# Editing a nanobody against a kinesin light chain

The starting design was a 122-residue nanobody (VHH) modelled on a kinesin light chain sequence from Pentapetalae, possibly a single domain of that protein.

Target: MALDDKVMEKMRIDLAELLHVVGRAQEGRMLLEECLLISERFKGKEHPSLVPHLVNLATSYSRSKNFAEAERLLRISLQILMKTVPPDDPSITFPMLNLAVTLYNLHRDEEAEKLALDVLSIREKAFGKESLPVGEALDCLVSIQTRLEKGESELVELLKRVLKVQEKAFGHDSEEVMETLKKIVHYLDKMGVKTEKYPLQKRLSLLRNKHKQMAVY

Starting design: QVQLQESGGGSVQPGGSLTLSCAASGYTRSIVIVGWFRQAPGKENEGVAAISGDSGITTYADSVKGRFTISRDNAKDTVYLRMNSLKPEDTAIYYCASRTKYGLSWELGAYWGQGTQVTVSS

This is the structural model for those sequences.
């Protein structure tokens, strides 16, 4: 029975993701709401097991550009975690980073930056500076700081950290690495730092040749 | 890294059928979703069918439901799109795309194929 309940939960979550891909997001949200309601009935409204369901539902609202509803759900998830785990527990960073992205989409960039920096600090301590969770926080921070018009050299240093994480996680020839290299070369060119730019441009040219049949846009 | 190669496009008359293939290579065990998308001239890209890599659950856009079937052959790391009862409105470049489990949470991390042309002429 408990295993069958977990199978049904996973199927609802998977189907909701697929429904979003094909433009049927509201049907997907109904499935995610069902997951949340079932968890509330079994565990209560303040149990940490609700947090993944709250975040999944908030993500669905974000993909439909309802950022106000996404923010509401994410703050509920954070309230639950703040009552049940220490403030430096790495689990709190999952909804916190999603809230930063939501606030970024609401053009509340200073607030988003503060959250992303807090996430980065907690994840660095918990997982290491080159870990994938740190890379996620860094990528978010790059986007926020780009719109805040932070200096190019600071952005390049963040992007180099993102690159290192991506190389480790996805390989040196991945599309993620290629896209990050494009951003680094762009800023180095803008700064006039040609000696550092040229090796990266050469690497990017080689990657473009490998990816030419895979690029569709 | 994951690489995707579409094949099976071509020209057919209205009411005809085609089967598209999306062959995956590289780190294919990381793939969690494969979707088919299409872009008609002058229109935005739209998702038409998707399949979960884990559970095999499928879903479809309303415009193709009942006519298109997505399926997966795990032994060949290949996803298929069987298209029946084709209409001129189905004319587009068809792309397969995949999501991996290591995609960054705030960006949609997807690998895309090159596309294959489907033309339904009346």
């Amino acid at each position: 029975m408990a295993l069958d309940d977990k199978v049904m939960e996973k199927m609802r979550i998977d189907l909701a993701e697929l429904l979003h891909v094909v433009g049927r997001a509201q049907e997907g949200r109904m499935l995610l709401e069902e997951c949340l309601l079932i968890s509330e009935r079994f565990k209560g409204k303040e149990h940490p097991s609700l947090v993944p369901h709250l975040v999944n539902l908030a993500t669905s609202y974000s993909r439909s550009k309802n950022f106000a509803e996404a923010e509401r759900l994410l703050r509920i998830s954070l309230q639950i975690l703040m009552k049940t785990v220490p403030p430096d527990d790495p689990s709190i960073t999952f909804p916190m980073l999603n809230l930063a992205v939501t606030l970024y989409n609401l053009h509340r960039d200073e607030e988003a930056e503060k959250l992303a920096l807090d996430v980065l600090s907690i994840r660095e301590k918990a997982f290491g500076k080159e870990s994938l969770p740190v890379g996620e926080a860094l990528d978010c921070l790059v986007s926020i700081q780009t719109r805040l018009e932070k200096g190019e050299s600071e952005l390049v240093e963040l992007l180099k950290r993102v690159l290192k994480v991506q190389e480790k996680a996805f390989g040196h020839d991945s599309e993620e690495v290629m896209e990050t290299l494009k951003k680094i070369v762009h800023y180095l060119d803008k700064m006039g730092v040609k000696t550092e730019k040229y090796p990266l441009q050469k690497r990017l040219s080689l990657l473009r040749n490998k990816h030419k049949q895979m690029a569709v846009y | 890294q994951v690489q995707l190669q579409e094949s099976g496009g071509g020209s057919v008359q209205p009411g005809g059928s085609l089967t598209l293939s999306c062959a995956a290579s590289g780190y294919t065990r990381s793939i969690v979703i494969v979707g088919w998308f299409r872009q008609a001239p002058g229109k935005e890209n739209e998702g038409v069918a998707a399949i979960s890599g884990d559970s095999g659950i499928t879903t479809y856009a309303d415009s193709v439901k009942g006519r298109f079937t997505i399926s997966r052959d795990n032994a060949k790391d290949t996803v298929y799109l069987r298209m029946n009862s084709l209409k001129p409105e189905d004319t587009a470049i068809y792309y397969c795309a995949s999501r991996t489990k290591y995609g960054l949470s705030w960006e949609l991390g997807a690998y895309w194929g090159q596309g294959t042309q489907v033309t339904v002429s009346s």

Numbering runs sequentially along each chain, without an antibody scheme. All structures and binding outcomes here were computed rather than measured.

The binder's CDR2 lay along a target helix, with A50, I57 and T59 against target L18, and D54 paired with target K10. In CDR3, R99 formed a salt bridge with target E17, while W106 rested on target V101, Y104, C140 and S143. Every edit was to the binder, and each variant was built on and compared with the reference, the best design up to that point.

## I51F, T59W, Y102F and W106F

Predicted binding was far weaker than for the starting design, and no reliable pose emerged. Binder T59 had packed on target L18 and V22 and hydrogen-bonded to R24. Tryptophan may have crowded that spot, though the other edits could share the blame.

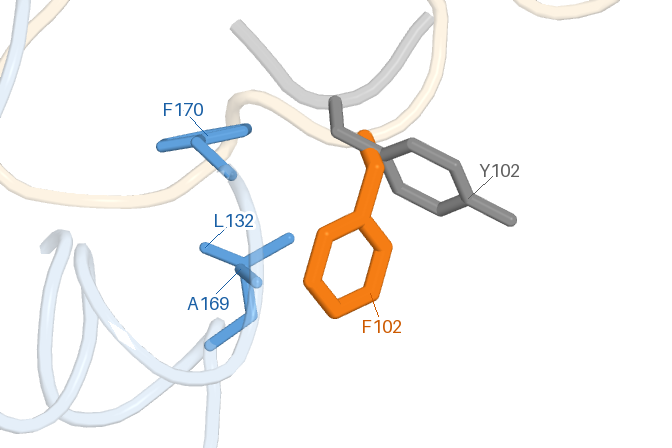
Y102F overlaid on the earlier pose near target L132 and F170, with the old side chain gray, the new one orange and target residues blue. Throughout, dashed lines are the polar contacts of just the one model drawn; the discussion ignores those that don't recur across predictions.

## V32R, W106L and A110F

These edits were beneficial for predicted binding, and the variant became the reference. Previously without steady contacts, binder positions 32 and 110 joined the interface: R32 formed a salt bridge with target E17, despite nearby R63, and F110 packed on target V21. Binder L106 kept the tryptophan's partners, suggesting that this patch did not require a ring.

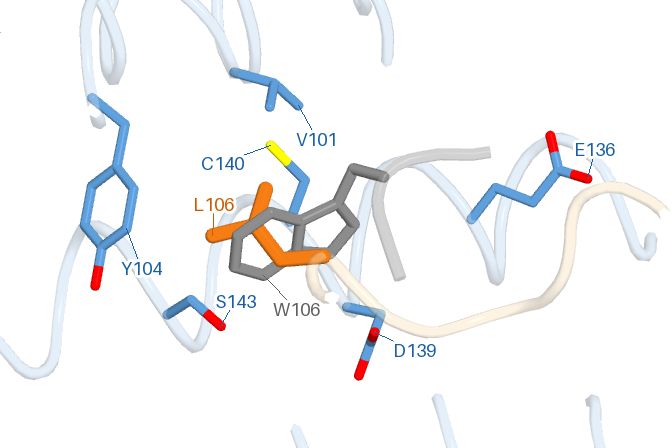
W106L beside target V101, Y104, C140 and S143.

## I57L, L106A and F110I

We expected much weaker binding than the reference's. The pose shifted, binder L57 held target M11 but lost L18, and neither A106 nor I110 made steady contact. The smaller side chains probably left hydrophobic surface uncovered.

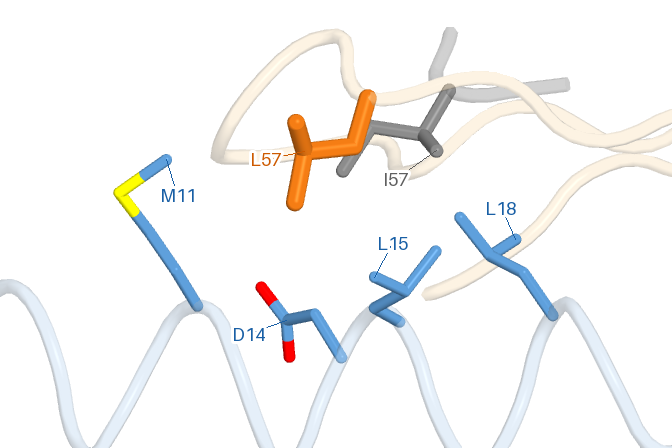
I57L with target M11, L15 and L18.

## R32Y and T59H

Computed binding fell far below the reference's, with no dependable pose. Tyrosine could not replace binder R32's charge pairing with target E17, and histidine put a polar ring where T59 had met target L18 and V22. Either could have mattered.

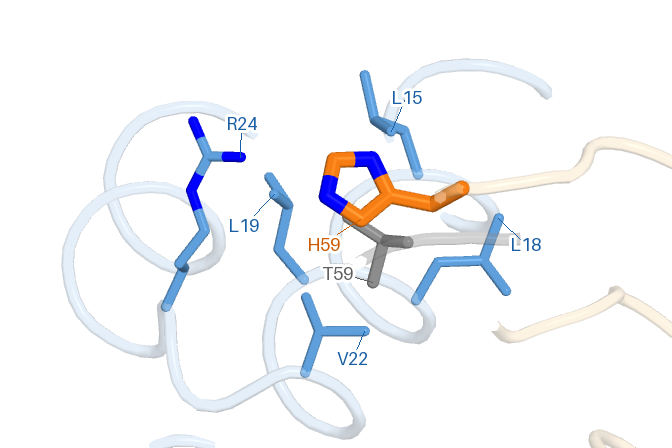
T59H near target L18, V22 and R24.

## I33V, A50F, T59I and L106G

This set was very harmful to predicted binding, and the model found no convincing pose. Binder A50 had sat against target L18 and V21, perhaps leaving no room for phenylalanine, while glycine removed the side chain from the target V101 patch.

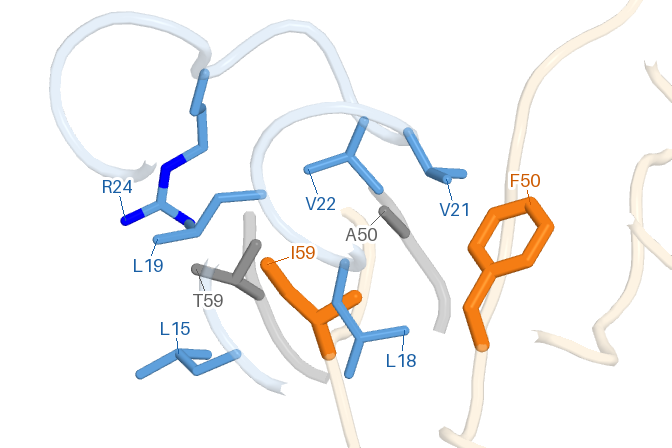
T59I and A50F around target L18, V21 and V22.

## I33R and L106M

Binding was expected to be far weaker, and the pose was unresolved. Binder I33 had packed on target E17 and L18, so arginine may have brought bulk and charge too near the leucine. The flexible methionine's share could not be separated.

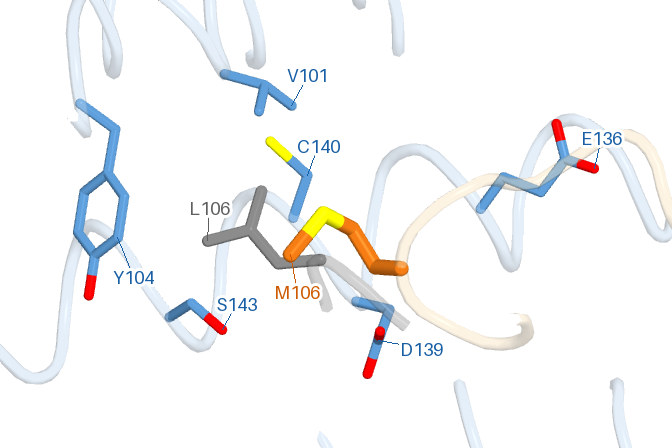
L106M overlaid on the earlier pose near target V101, Y104 and C140.

## L108K

Predicted binding rose above the reference's, and the edit was carried forward. Neither leucine nor lysine at this CDR3 position touched the target steadily. Binder I57 gained packing on target L15, but the contacts did not explain how the edit helped.

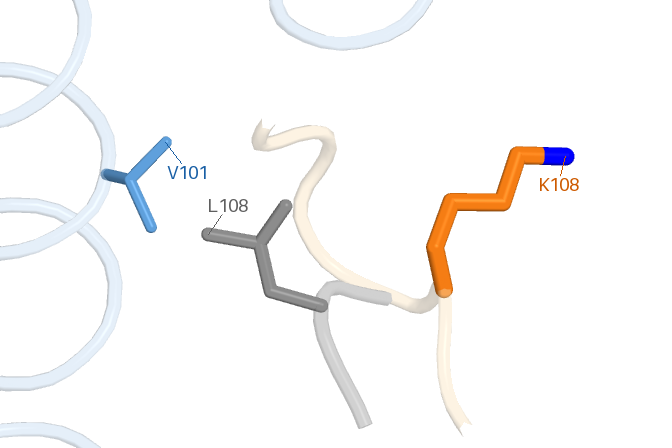
L108K with target V101.

## Y27I, T58Y, T59W and L104N

These edits did great harm to modelled binding and left no trustworthy pose. Binder Y27 had packed on target F170, and T59 on target L18, L19 and V22. Losing the first ring and crowding the helix with new ones were both plausible causes.

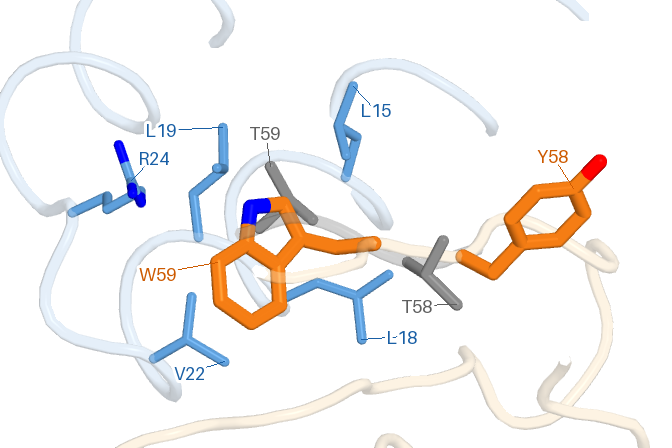
T59W and T58Y beside target L15, L18, L19 and V22.

## R29D, V34T, G103R and E107D

We expected stronger binding, and this variant became the reference. Binder D29, T34 and D107 made no steady contact, and R103, like the glycine, only grazed target E136. Elsewhere, binder Q1 gained a backbone hydrogen bond to target E176, and D54 regained its salt bridge with target K10. The benefit may have been indirect.

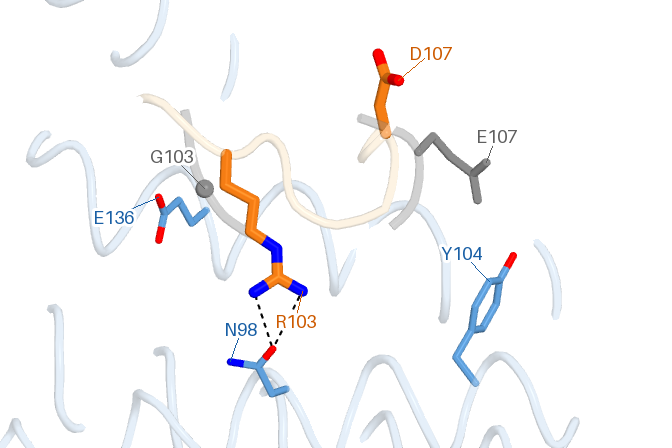
G103R and E107D near target N98, Y104 and E136.

## R32L

Computed binding strength was lower than the reference's. The salt bridge to target E17 disappeared, leucine found no steady partner, and binder F110 lost its packing on target V21. This lone edit suggested that the arginine was worth its proximity to the positive target R63.

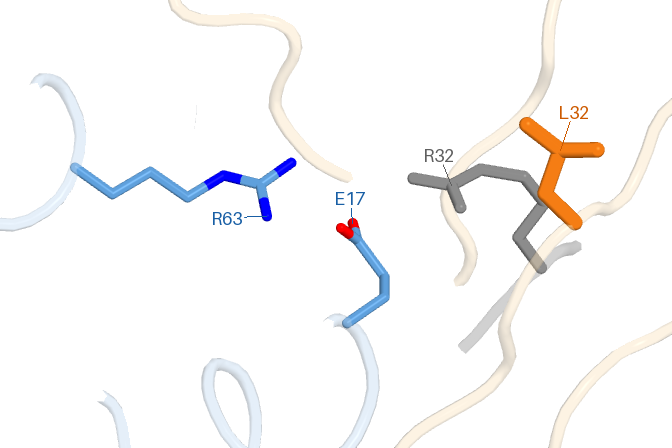
R32L with target E17 and R63.

## F110Y

This edit was harmful to predicted binding. Binder F110 had packed on target V21, whereas tyrosine only brushed it. The added hydroxyl probably suited this nonpolar spot poorly, and new contacts elsewhere did not compensate.

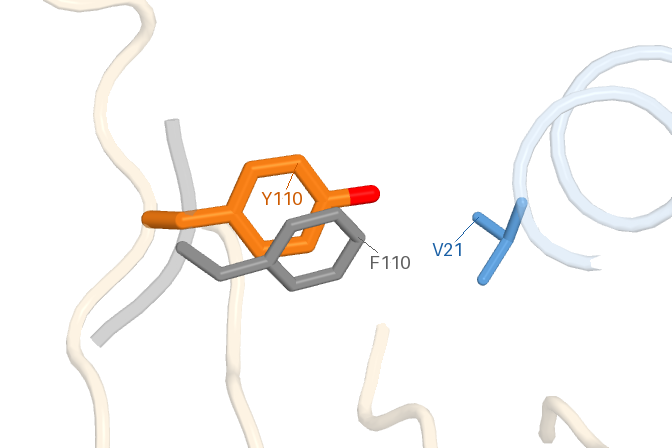
F110Y beside target V21.

## A50S, D54S and S105L

Binding was expected to be weaker than the reference's. Binder S50 kept its packing and hydrogen-bonded to the backbone of target L18, while L105 traded a backbone hydrogen bond with target D139 for packing on L97. However, binder S54 lost the target K10 salt bridge, and T59 let go of target V22 and R24. These losses apparently outweighed the gains.

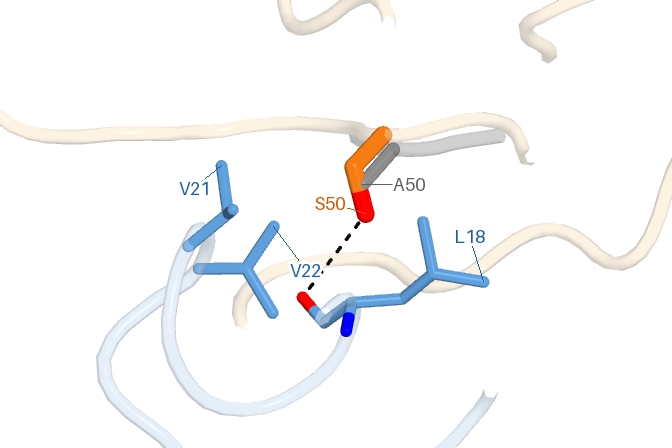
A50S with target L18, V21 and V22.

## S55T and G109S

Predicted binding was higher, so both edits entered the reference. Binder S55 had by then only grazed target D14, whereas T55 hydrogen-bonded to it and packed on K10 and D14. Binder S52 also gained a hydrogen bond to target D14. Threonine's methyl group may have settled the loop, although S109, without steady contacts, could have contributed.

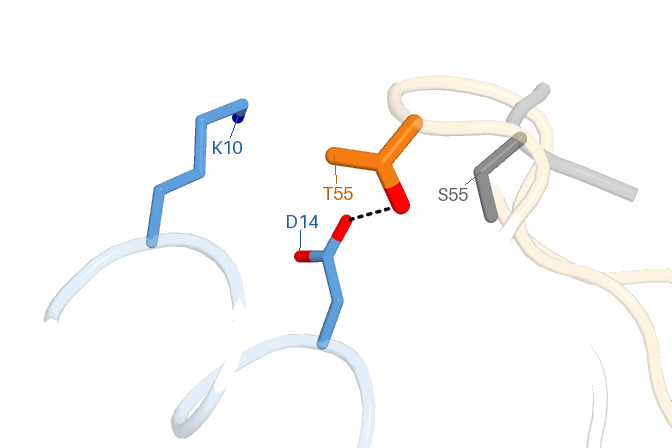
S55T beside target K10 and D14.

## L106I and F110L

This pair was harmful to modelled binding. Binder I106 gained a backbone hydrogen bond to target D139 but lost C140, perhaps because isoleucine branches nearer the backbone. Binder L110 lost what had become only a faint touch on target V21.

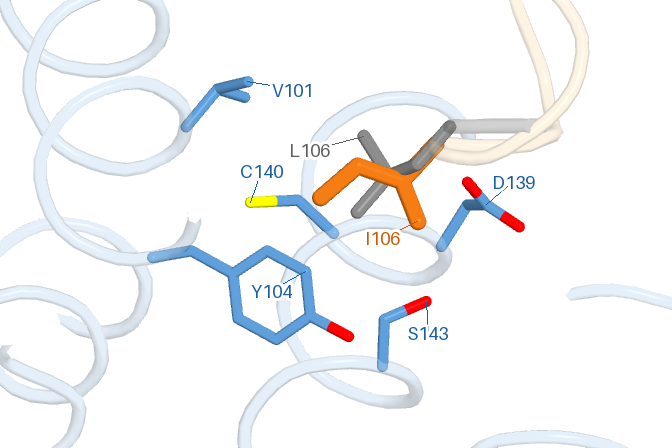
L106I among target V101, Y104, D139, C140 and S143.

## A50W and S52M

We expected far weaker binding, and no credible pose was found. Both edits enlarged small CDR2 residues lying against target L18, and methionine could not supply binder S52's hydrogen bond to target D14. Crowding was a likely cause.

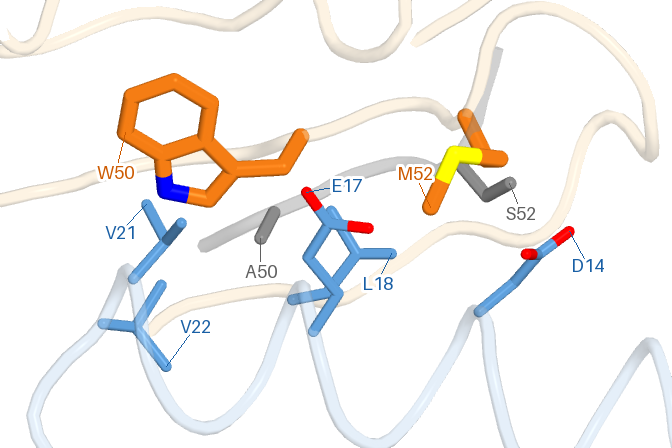
A50W and S52M near target D14, L18 and V21.

## R32N, T55S, R99K and F110L

Computed binding dropped far below the reference's, without a reliable pose. Binder R32 and R99 had both paired with target E17. Asparagine removed one charge and lysine shortened the other's reach, which may have undone that anchor, though the other edits could also have hurt.

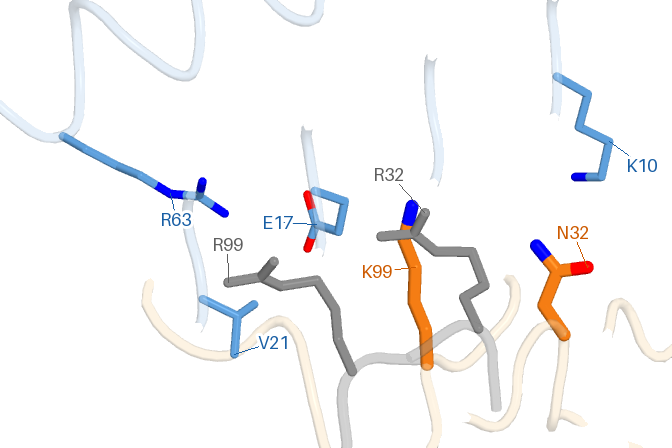
R99K and R32N near target E17 and R63.

## I51R, T55A, S105Y and Y111F

These edits reduced predicted binding. Binder Y105 gained packing on target V101 and D139, and R51 still only skimmed target L18. Without their hydroxyls, binder A55 and F111 lost hydrogen bonds to target D14 and E176, respectively, which probably cost more than the packing returned.

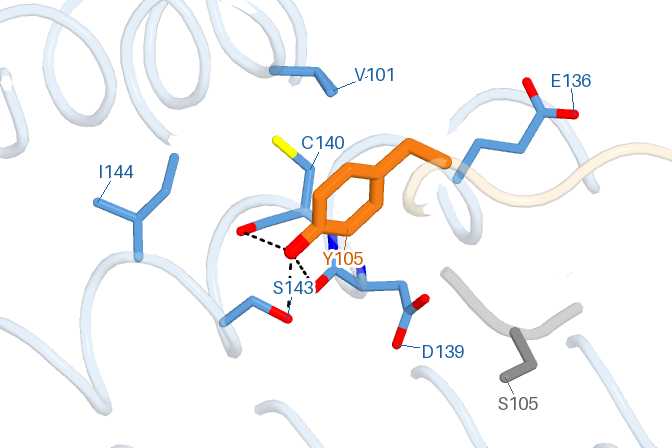
S105Y near target V101 and D139, with the old binder overlaid on the new pose.

## A50E, L104D, L106F and Y111F

Binding was expected to be much weaker, and the pose was uncertain. Binder A50 had faced the nonpolar target L18 and V21, and binder L104 had packed on target G135, E136 and F170. Acids at these positions risked buried charge and repulsion from E136.

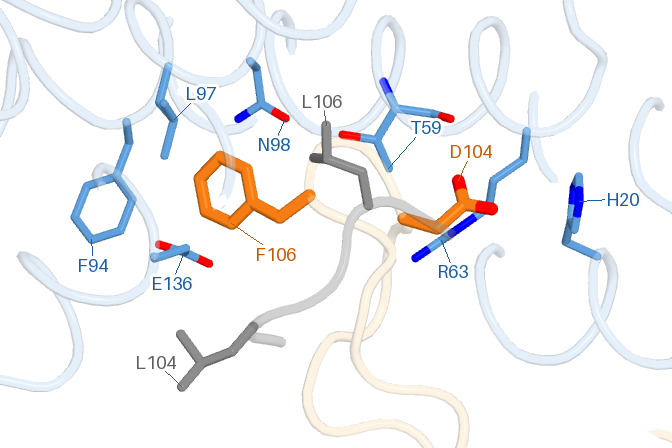
L106F and L104D overlaid on the earlier pose near target F94, L97, N98 and E136.

## The final design and what the target favors

The best design was the reference established by S55T and G109S, which also carried R29D, V32R, V34T, G103R, W106L, E107D, L108K and A110F. Its interface was confidently modelled, and its predicted binding was far stronger than the starting design's.

Final design: QVQLQESGGGSVQPGGSLTLSCAASGYTDSIRITGWFRQAPGKENEGVAAISGDTGITTYADSVKGRFTISRDNAKDTVYLRMNSLKPEDTAIYYCASRTKYRLSLDKSFYWGQGTQVTVSS

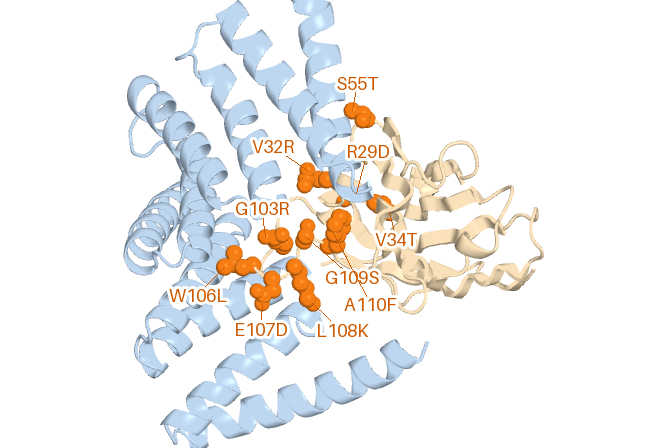
The final complex, with the target pale blue, the binder pale orange and side chains that differ from the start as orange spheres.

The predictions favored compact nonpolar surfaces from binder I33, A50, I57 and T59 around target L18, and small hydroxyl side chains at binder 52 and 55 for target D14. Charge pairing came from binder D54 at target K10, and from R32 and R99 at target E17.

In CDR3, they favored leucine at binder 106 for target V101, Y104, C140 and S143, leucine at 104 near target F170, and tyrosine at 111 for target E176. Single edits supported arginine over leucine at binder 32, lysine over leucine at 108, and phenylalanine over tyrosine at 110, although F110's contact was faint by the end.

On the less direct evidence of combined edits, the predictions argued against bulk at binder 50, 52 and 59, very small residues at 106, acids at 50 and 104, and removing the polar groups that met target K10, D14 and E176.